# Fitting a nanobody to an XRE-family transcriptional regulator

A protein surface that mixes charged and nonpolar side chains poses two problems at once. Its nonpolar groups are best covered, while its charged groups need hydrogen-bond partners to replace any water that a binder displaces. The target here, a transcriptional regulator from Streptosporangiaceae with an XRE-family helix-turn-helix domain, offered such a surface across its helices and adjoining loops. The binder was a nanobody of 113 residues. All structures and binding outcomes described here were computed, and none was measured.

Target sequence: MTTRQVVAPGRLNQNPKAVRRQRLIAGLSQKALAEKAGVSANHMCNIERGHRSASVEMLHRIATALECDIEGLLAE

Starting nanobody: DVQLVESGGGLVQPGGSLRLSCAASESFFSGKSAAWYRQGPGEQRELVAVIISSGRTYYADSVKGRFTISRDNAKNMVYLLMSNLRPEDTAVYYCNRNEQPPWGQGTQVTVSS

Backbone model:
């Protein structure tokens, strides 16, 4: 079993704190957002904790589920 | 009244290159993210690339390393430089801001030998 680093290769696509903030604004639990966006609950947790970089396609689905602009979820 | 006009598509052989352009009326992209999408035959429209207001770029895994999104804010233009094109890149390409209306007519890219 491979121990994973918190930091993704190069940089994360997402801003983890922004993802969490937009989820809380939408009033969704991590599980509810994961279900609505079609991602696993484990992936959702890792995205918000910054343990893995989310693909831009996955972030697009998350933004759609949150009804927010993807720019608000992307790293600056 | 906002209009989006995509151009630059065409028929190209595998391995070829194309540069797509997106002209927006008014300040549609000013201070906002911009993106390219594509829709292949019988497929759902998918995100290809994003450029955010700071100028940072993000790409779908299928095009990373081959496509480059850029913008010219003074001209309200967004571009997609496509290199090393493959048959699976065949689609109608659209520019937009977070899938919000309006949509342009798109520009057809066909990659075939």
């Amino acid at each position: 079993m491979t121990t994973r680093q918190v930091v993704a290769p190069g940089r994360l696509n997402q801003n983890p704190k922004a993802v969490r903030r937009q989820r809380l604004i939408a009033g969704l639990s991590q599980k509810a957002l994961a279900e609505k966006a079609g991602v696993s609950a484990n992936h959702m947790c890792n995205i918000e904790r910054g343990h893995r970089s989310a693909s831009v396609e996955m972030l697009h689905r998350i933004a759609t589920a949150l009804e927010c602009d993807i720019e608000g979820l992307l790293a600056e | 009244d906002v209009q989006l006009v995509e151009s630059g598509g065409g028929l190209v052989q595998p391995g070829g290159s194309l540069r797509l352009s997106c002209a927006a009326s008014e300040s549609f992209f000013s201070g906002k993210s911009a993106a390219w999408y594509r829709q292949g035959p019988g497929e759902q429209r998918e995100l290809v690339a994003v450029i955010i207001s700071s100028g940072r770029t993000y790409y779908a895994d299928s095009v990373k390393g081959r496509f480059t999104i850029s913008r010219d804010n003074a001209k309200n233009m967004v571009y997609l430089l496509m290199s090393n094109l493959r048959p699976e890149d065949t689609a109608v390409y659209y520019c937009n801001r977070n899938e919000q209306p309006p949509w342009g007519q798109g520009t057809q890219v066909t990659v075939s030998s």

Residues are numbered sequentially along each chain, without an antibody numbering scheme.

In the starting model, nanobody Ser33 in CDR1 hydrogen-bonded to target Asp69 and Glu71. In CDR2, Ile52 and Ser53 also met Glu71, Arg56 lay against target Arg11 and Glu76, and Tyr58 covered target Asn13, Val56 and Leu74. Framework Leu47 rested on target Val56 and His60, and CDR3 reached the target through Asn98 and Glu99.

Each variant was built from the best design so far, called the current lead, and compared with it. All swaps were in the nanobody.

## Ser53→Asn + Arg56→Tyr + Glu99→Asp

Predicted binding was unchanged by these three swaps. In CDR2, Asn53 kept the backbone hydrogen bond to target Glu71 but lacked the serine's side-chain bond. Tyr56 removed a positive charge from beside target Arg11, yet found no steady contact. In CDR3, the shorter Asp99 only grazed target His60, to which Glu99 had hydrogen-bonded. The pose shifted and framework Tyr37 bonded to His60, so gains and losses may have cancelled. The starting design remained the current lead.

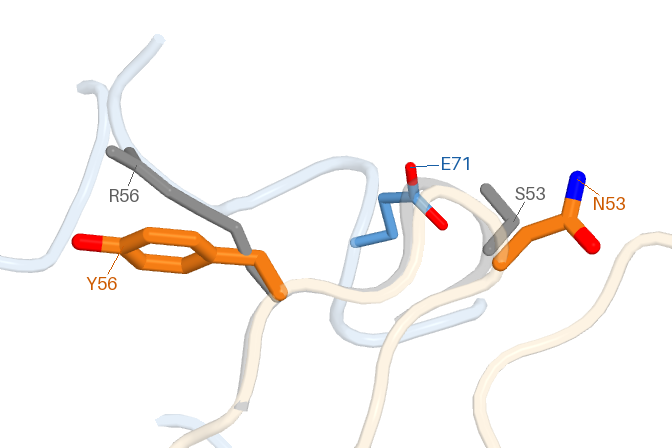
Arg56→Tyr and Ser53→Asn near target Glu71, with the old binder laid onto the new pose, old side chains in gray, new ones in orange and target residues in blue. Each close-up shows one of several predicted models, with close polar atoms joined by dashes; some don't hold up in repeat predictions, and the text doesn't count them.

## Gln100→Gly

Removing this CDR3 side chain made no difference to predicted binding. Neither glutamine nor glycine held a steady target contact, so there was apparently little to lose. The swap was not kept.

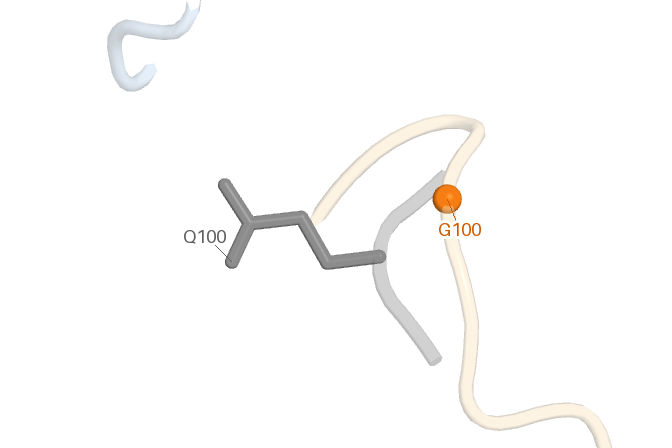
Gln100→Gly, with the old binder laid onto the new pose and no target residue close enough to draw.

## Arg56→Lys

With lysine at this CDR2 position, predicted binding stayed level. Arginine had packed against target Arg11 and Glu76, whereas lysine only brushed Ala75 and Glu76. The lost packing may have been offset by relief from the close approach of two positive charges. Arg56 was retained.

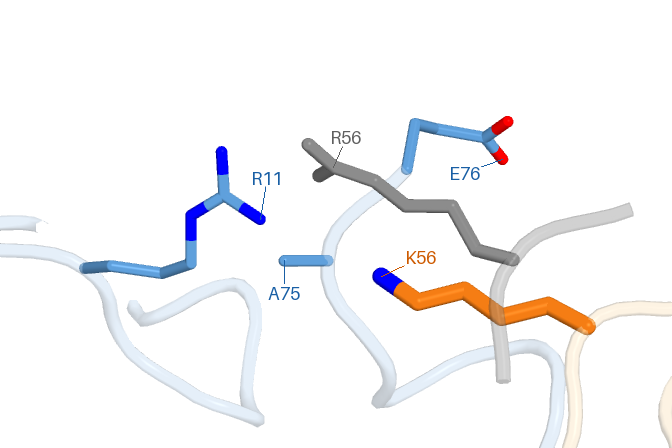
Arg56→Lys beside target Arg11, Ala75 and Glu76.

## Ile52→Tyr

This swap greatly reduced predicted binding and was discarded. Ile52, in CDR2, had packed against target Glu71, but the tyrosine variant could not be placed with confidence. A plausible inference is that the aromatic ring was too large for the space beside Glu71.

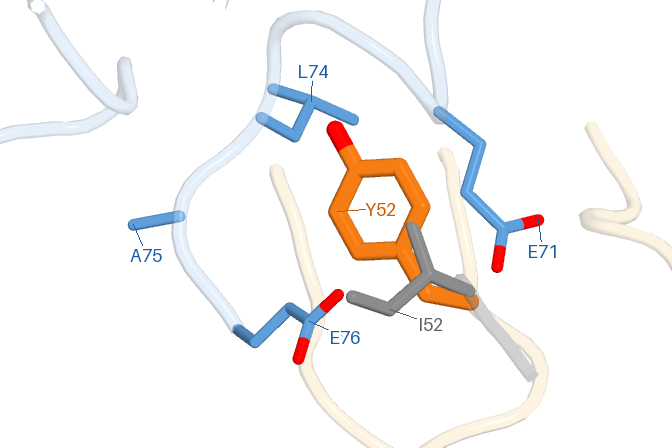
Ile52→Tyr, with the variant laid onto the earlier pose near target Glu71, Leu74, Ala75 and Glu76.

## Ile52→Thr

Threonine at the same position improved predicted binding, and this variant became the current lead. Thr52 still packed against target Glu71. Threonine is branched like isoleucine but smaller and more polar, which probably suited a charged neighbour.

The surrounding contacts also changed. Nanobody Ser33 gained a backbone hydrogen bond to target Asp69, Tyr37 bonded to target His60, and Val50 settled against target Val56. Among the losses was the hydrogen bond from nanobody Glu99 to His60.

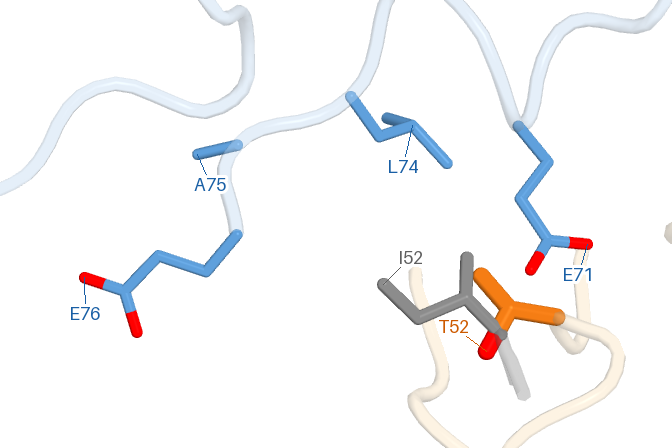
Ile52→Thr beside target Glu71, Leu74, Ala75 and Glu76.

## Ser33→Ala

Predicted binding was reduced, so Ser33 stayed. This CDR1 serine had bonded to target Asp69 through both side chain and backbone. Alanine kept a backbone bond to target Glu71 and packed against it, but lost both bonds to Asp69. The bonds from nanobody Tyr37 to His60 and from Arg56 to the target's Ala75 backbone also disappeared. A hydroxyl is a good partner for a carboxylate, and this one probably helped to seat the wider interface.

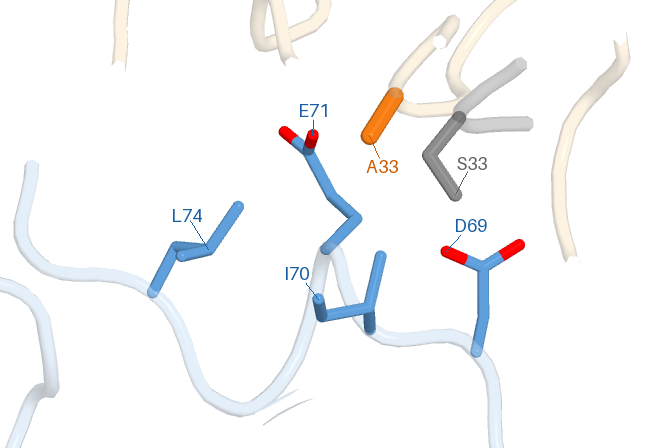
Ser33→Ala near target Asp69, Ile70, Glu71 and Leu74.

## Thr52→Tyr + Asn98→Lys + Glu99→Thr

Together these swaps sharply reduced predicted binding, and none was kept. In the current lead, Thr52 packed on target Glu71, while Asn98 and Glu99 lay at target His60. The variant gave no reliable pose. Tyrosine at position 52 had been damaging alone and was the likeliest cause, although the CDR3 swaps could have contributed.

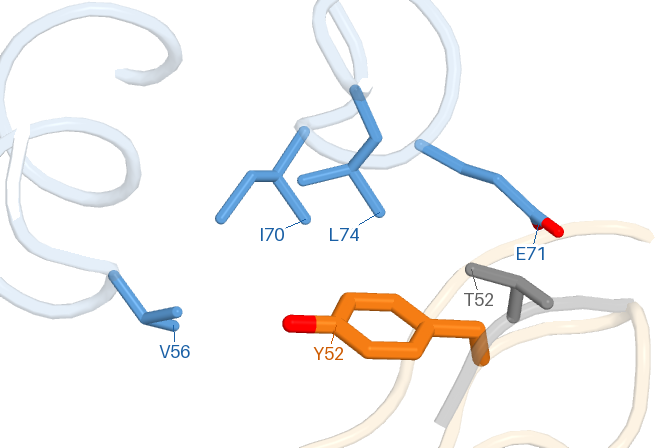
Thr52→Tyr near target Val56, Ile70, Glu71 and Leu74.

## Pro101→Ala

This CDR3 swap left predicted binding unchanged and was not adopted. Neither residue made steady contact with the target. A few contacts lapsed elsewhere, including that of nanobody Val50 with target Val56, at no evident cost.

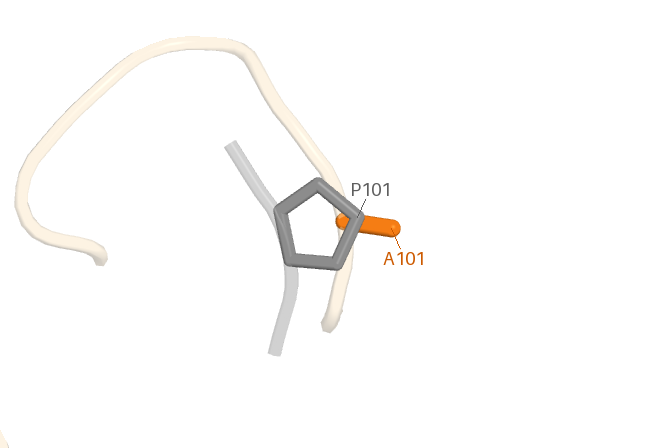
Pro101→Ala, with no target residue close enough to draw.

## Lys32→Asn + Asn98→Ala + Glu99→Leu

The combination reduced predicted binding and was set aside. In CDR1, Asn32 skimmed target Asp69 and Glu71 as lysine had, but without a positive charge to complement them. Ala98 packed on target Ile70, while Leu99 made only glancing contacts in place of the glutamate's packing on target His60. Nanobody Ser33 also lost its backbone bond to Asp69. The decline could not be assigned to any one swap.

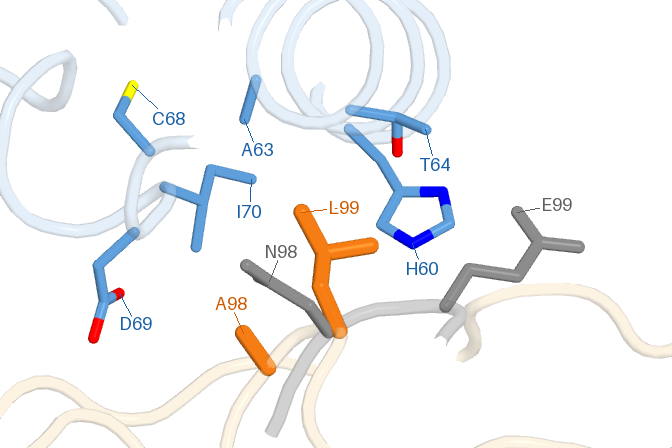
Glu99→Leu and Asn98→Ala among target His60, Ala63, Thr64, Cys68, Asp69 and Ile70.

## Lys32→Arg + Asn98→Tyr + Glu99→Lys

Predicted binding was reduced with this set, and the current lead stood. Of the three old residues, only Glu99 had made more than slight contact, packing on target His60. The variant lacked a dependable pose, leaving no new contacts to interpret. Added bulk at position 98 or charge reversal at 99 might have interfered, but neither was isolated.

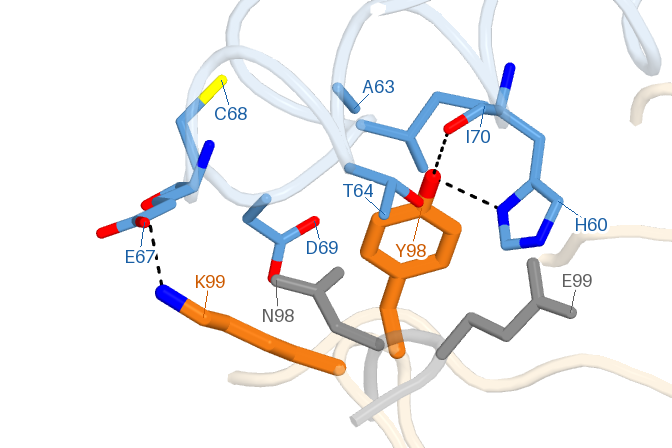
Asn98→Tyr and Glu99→Lys near target His60, Ala63, Thr64 and Glu67 through Ile70.

## Ser53→Lys

A positive charge at this CDR2 position brought no change in predicted binding. Lys53 kept the backbone bond to target Glu71 and packed against it, but did not replace the serine's side-chain bond. Nanobody Thr52 and Ser54 bonded to Glu71 instead, suggesting that neighbouring hydroxyls could share the task. Ser53 was retained.

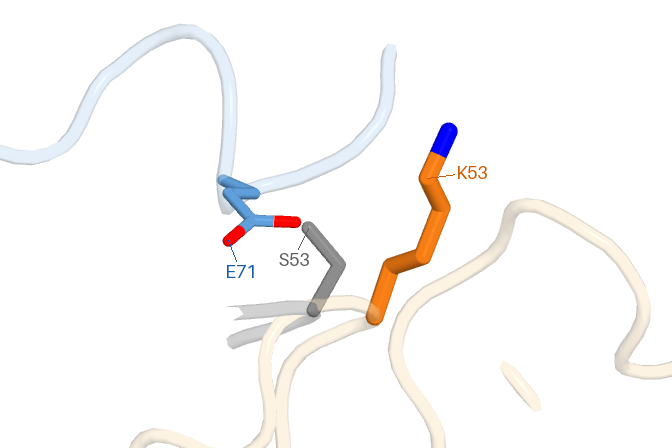
Ser53→Lys beside target Glu71.

## Arg56→Gly

Glycine here reduced predicted binding and was not carried forward. In the current lead, Arg56 hydrogen-bonded to the backbone of target Ala75, despite lying near target Arg11. Glycine made no steady contact. Because lysine, and tyrosine in a combination, had been tolerated earlier with little contact, the lost bond may not have been the whole explanation. Glycine may also have made CDR2 too flexible.

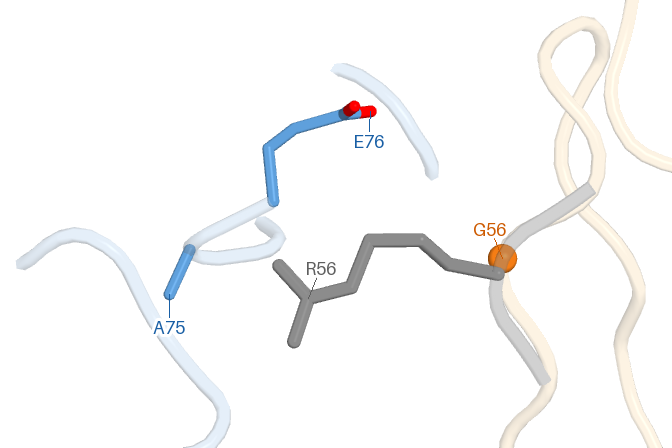
Arg56→Gly near target Ala75 and Glu76.

## Tyr58→Leu

Predicted binding improved with this CDR2 swap, making the variant the current lead. Tyrosine had covered target Asn13, Val56 and Leu74, and leucine kept only the two nonpolar partners. A compact aliphatic side chain probably fitted this patch better and let the loop settle differently. Nanobody Arg56 now packed on Leu74, and Thr52 and Ser54 hydrogen-bonded to target Glu71, while the backbone bonds from Ser33 and Ser53 to Glu71 were lost.

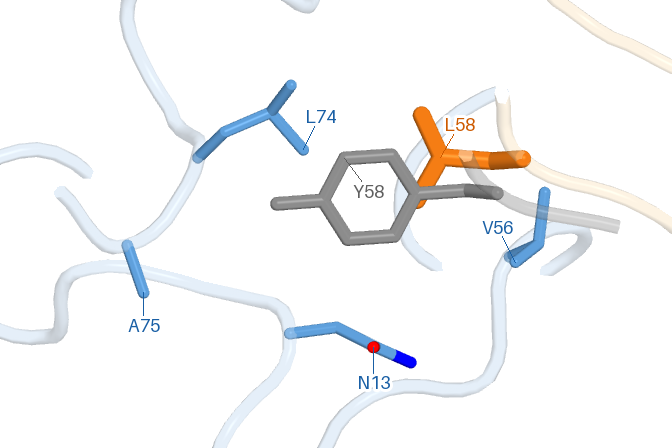
Tyr58→Leu near target Asn13, Val56, Leu74 and Ala75.

## Gly31→Asn + Thr57→Ala + Gln100→Leu

These swaps improved predicted binding, and all three passed into the current lead. Positions 31 in CDR1 and 57 in CDR2 had no steady target contact before or after. Gln100 had by now come to rest on target Thr64, and leucine did the same, while nanobody Thr52 lost its bond to Glu71. Leucine may have suited the threonine's methyl group, but the contacts did not explain the gain or show which swap produced it.

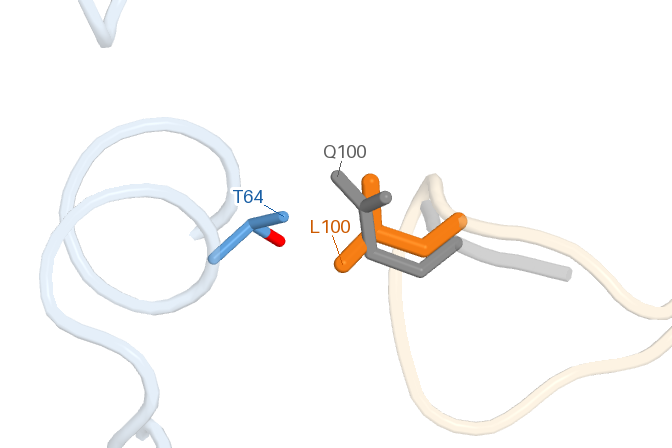
Gln100→Leu beside target Thr64.

## Glu99→Leu

On its own, this CDR3 swap left predicted binding where it was. Glutamate had packed on target His60, and leucine spread across His60, Arg61 and Thr64. Broader nonpolar contact apparently offered no net advantage on this polar stretch of helix, so Glu99 stayed.

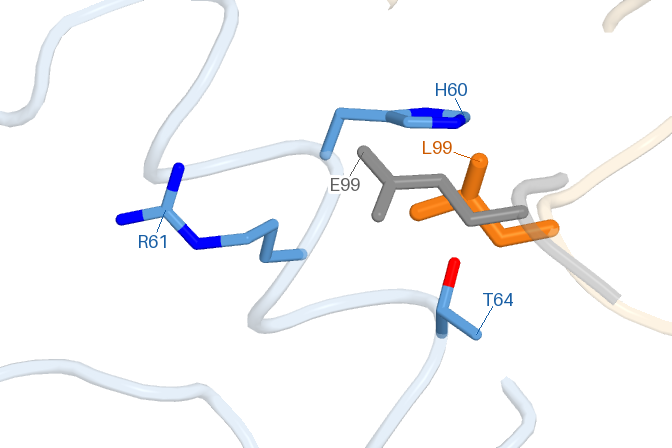
Glu99→Leu against target His60, Arg61 and Thr64.

## Asn98→Ala

Predicted binding was unchanged, and Asn98 was retained. Asparagine had packed on target Thr64, whereas alanine only brushed His60 and Thr64. Nanobody Glu99 lost its packing on His60, while Thr52 regained its bond to target Glu71. The amide at position 98 therefore seemed dispensable. With both CDR3 swaps neutral singly, suspicion for the earlier triple variant's decline fell on Lys32→Asn, although the background differed and the swaps may have interacted.

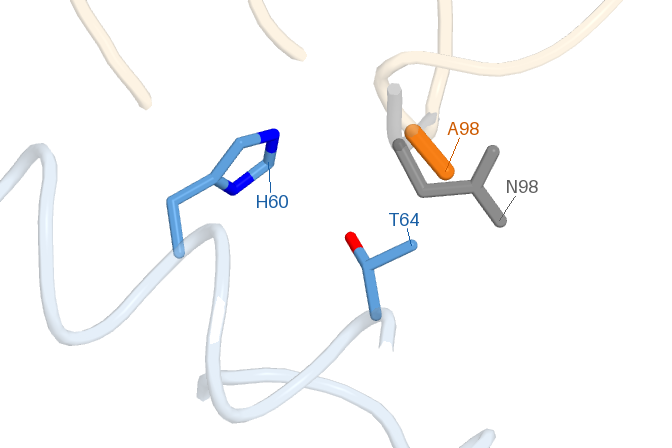
Asn98→Ala near target His60 and Thr64.

## Arg97→Lys

Exchanging one basic residue for another reduced predicted binding, and Arg97 stayed. Both side chains made only marginal contact with target His60, so the interface did not account for the result. Arginine may have supported the base of CDR3 from within the nanobody.

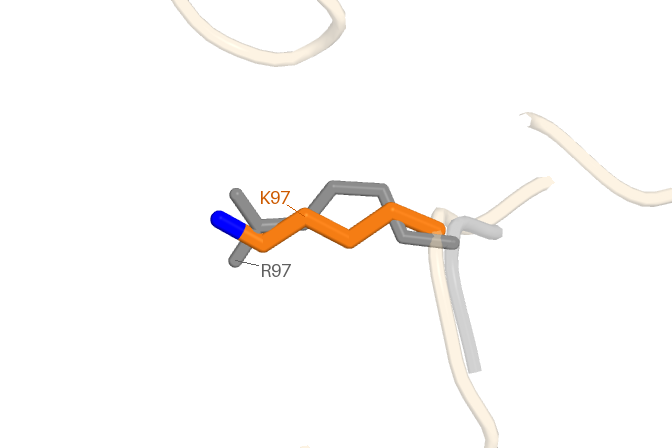
Arg97→Lys, with no target residue close enough to draw.

## Asn98→Pro

Proline greatly reduced predicted binding and was rejected. It formed a backbone hydrogen bond to target His60, but the asparagine's packing on Thr64 was lost, as was that of nanobody Glu99 on His60. Alanine had given up similar contacts without penalty. The likelier cause was therefore proline's ring, which restricts the backbone and removes its amide hydrogen, and may have distorted CDR3.

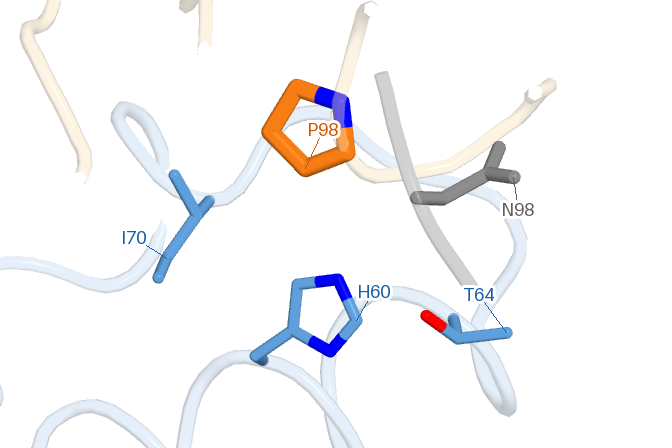
Asn98→Pro near target His60, Thr64 and Ile70.

## What this target wants from a binder

The best design carried Gly31→Asn + Ile52→Thr + Thr57→Ala + Tyr58→Leu + Gln100→Leu. Its predicted binding was greatly improved over the start, and its interface was modelled with moderate confidence.

Final nanobody: DVQLVESGGGLVQPGGSLRLSCAASESFFSNKSAAWYRQGPGEQRELVAVITSSGRALYADSVKGRFTISRDNAKNMVYLLMSNLRPEDTAVYYCNRNELPPWGQGTQVTVSS

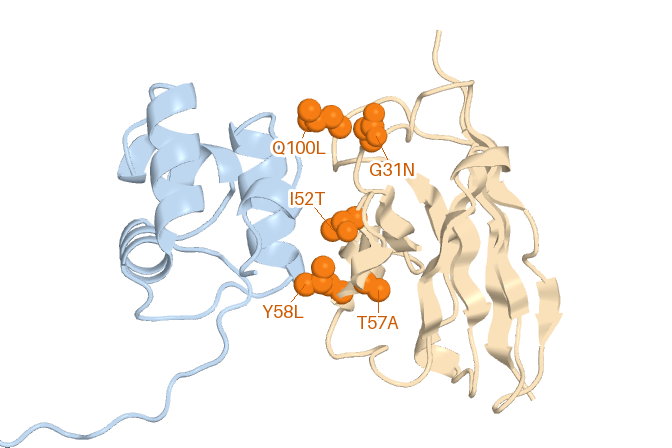
The final complex, with the target in pale blue, the nanobody in pale orange and side chains that differ from the start as orange spheres.

The predictions favored small hydroxyl-bearing residues opposite the target's acidic pair. Nanobody Ser33 bonded to Asp69, while Thr52 packed against Glu71 and Ser53 and Ser54 bonded to it. Position 53 was the more forgiving of the serines tested.

Over target Val56 and Leu74, the predictions favored leucine at nanobody position 58, flanked by Arg56, which also bonded to the target's Ala75 backbone. Framework Leu47 and Tyr37 covered target His60 in the final model, although neither was varied. CDR3 lay along target His60 and Thr64, where alanine at 98 or leucine at 99 was tolerated, and Leu100 was favored only as part of a combination.

The clearest things to avoid, according to the predictions, were tyrosine at nanobody position 52 and proline at 98, followed by loss of the Ser33 hydroxyl, glycine at 56 and lysine in place of Arg97.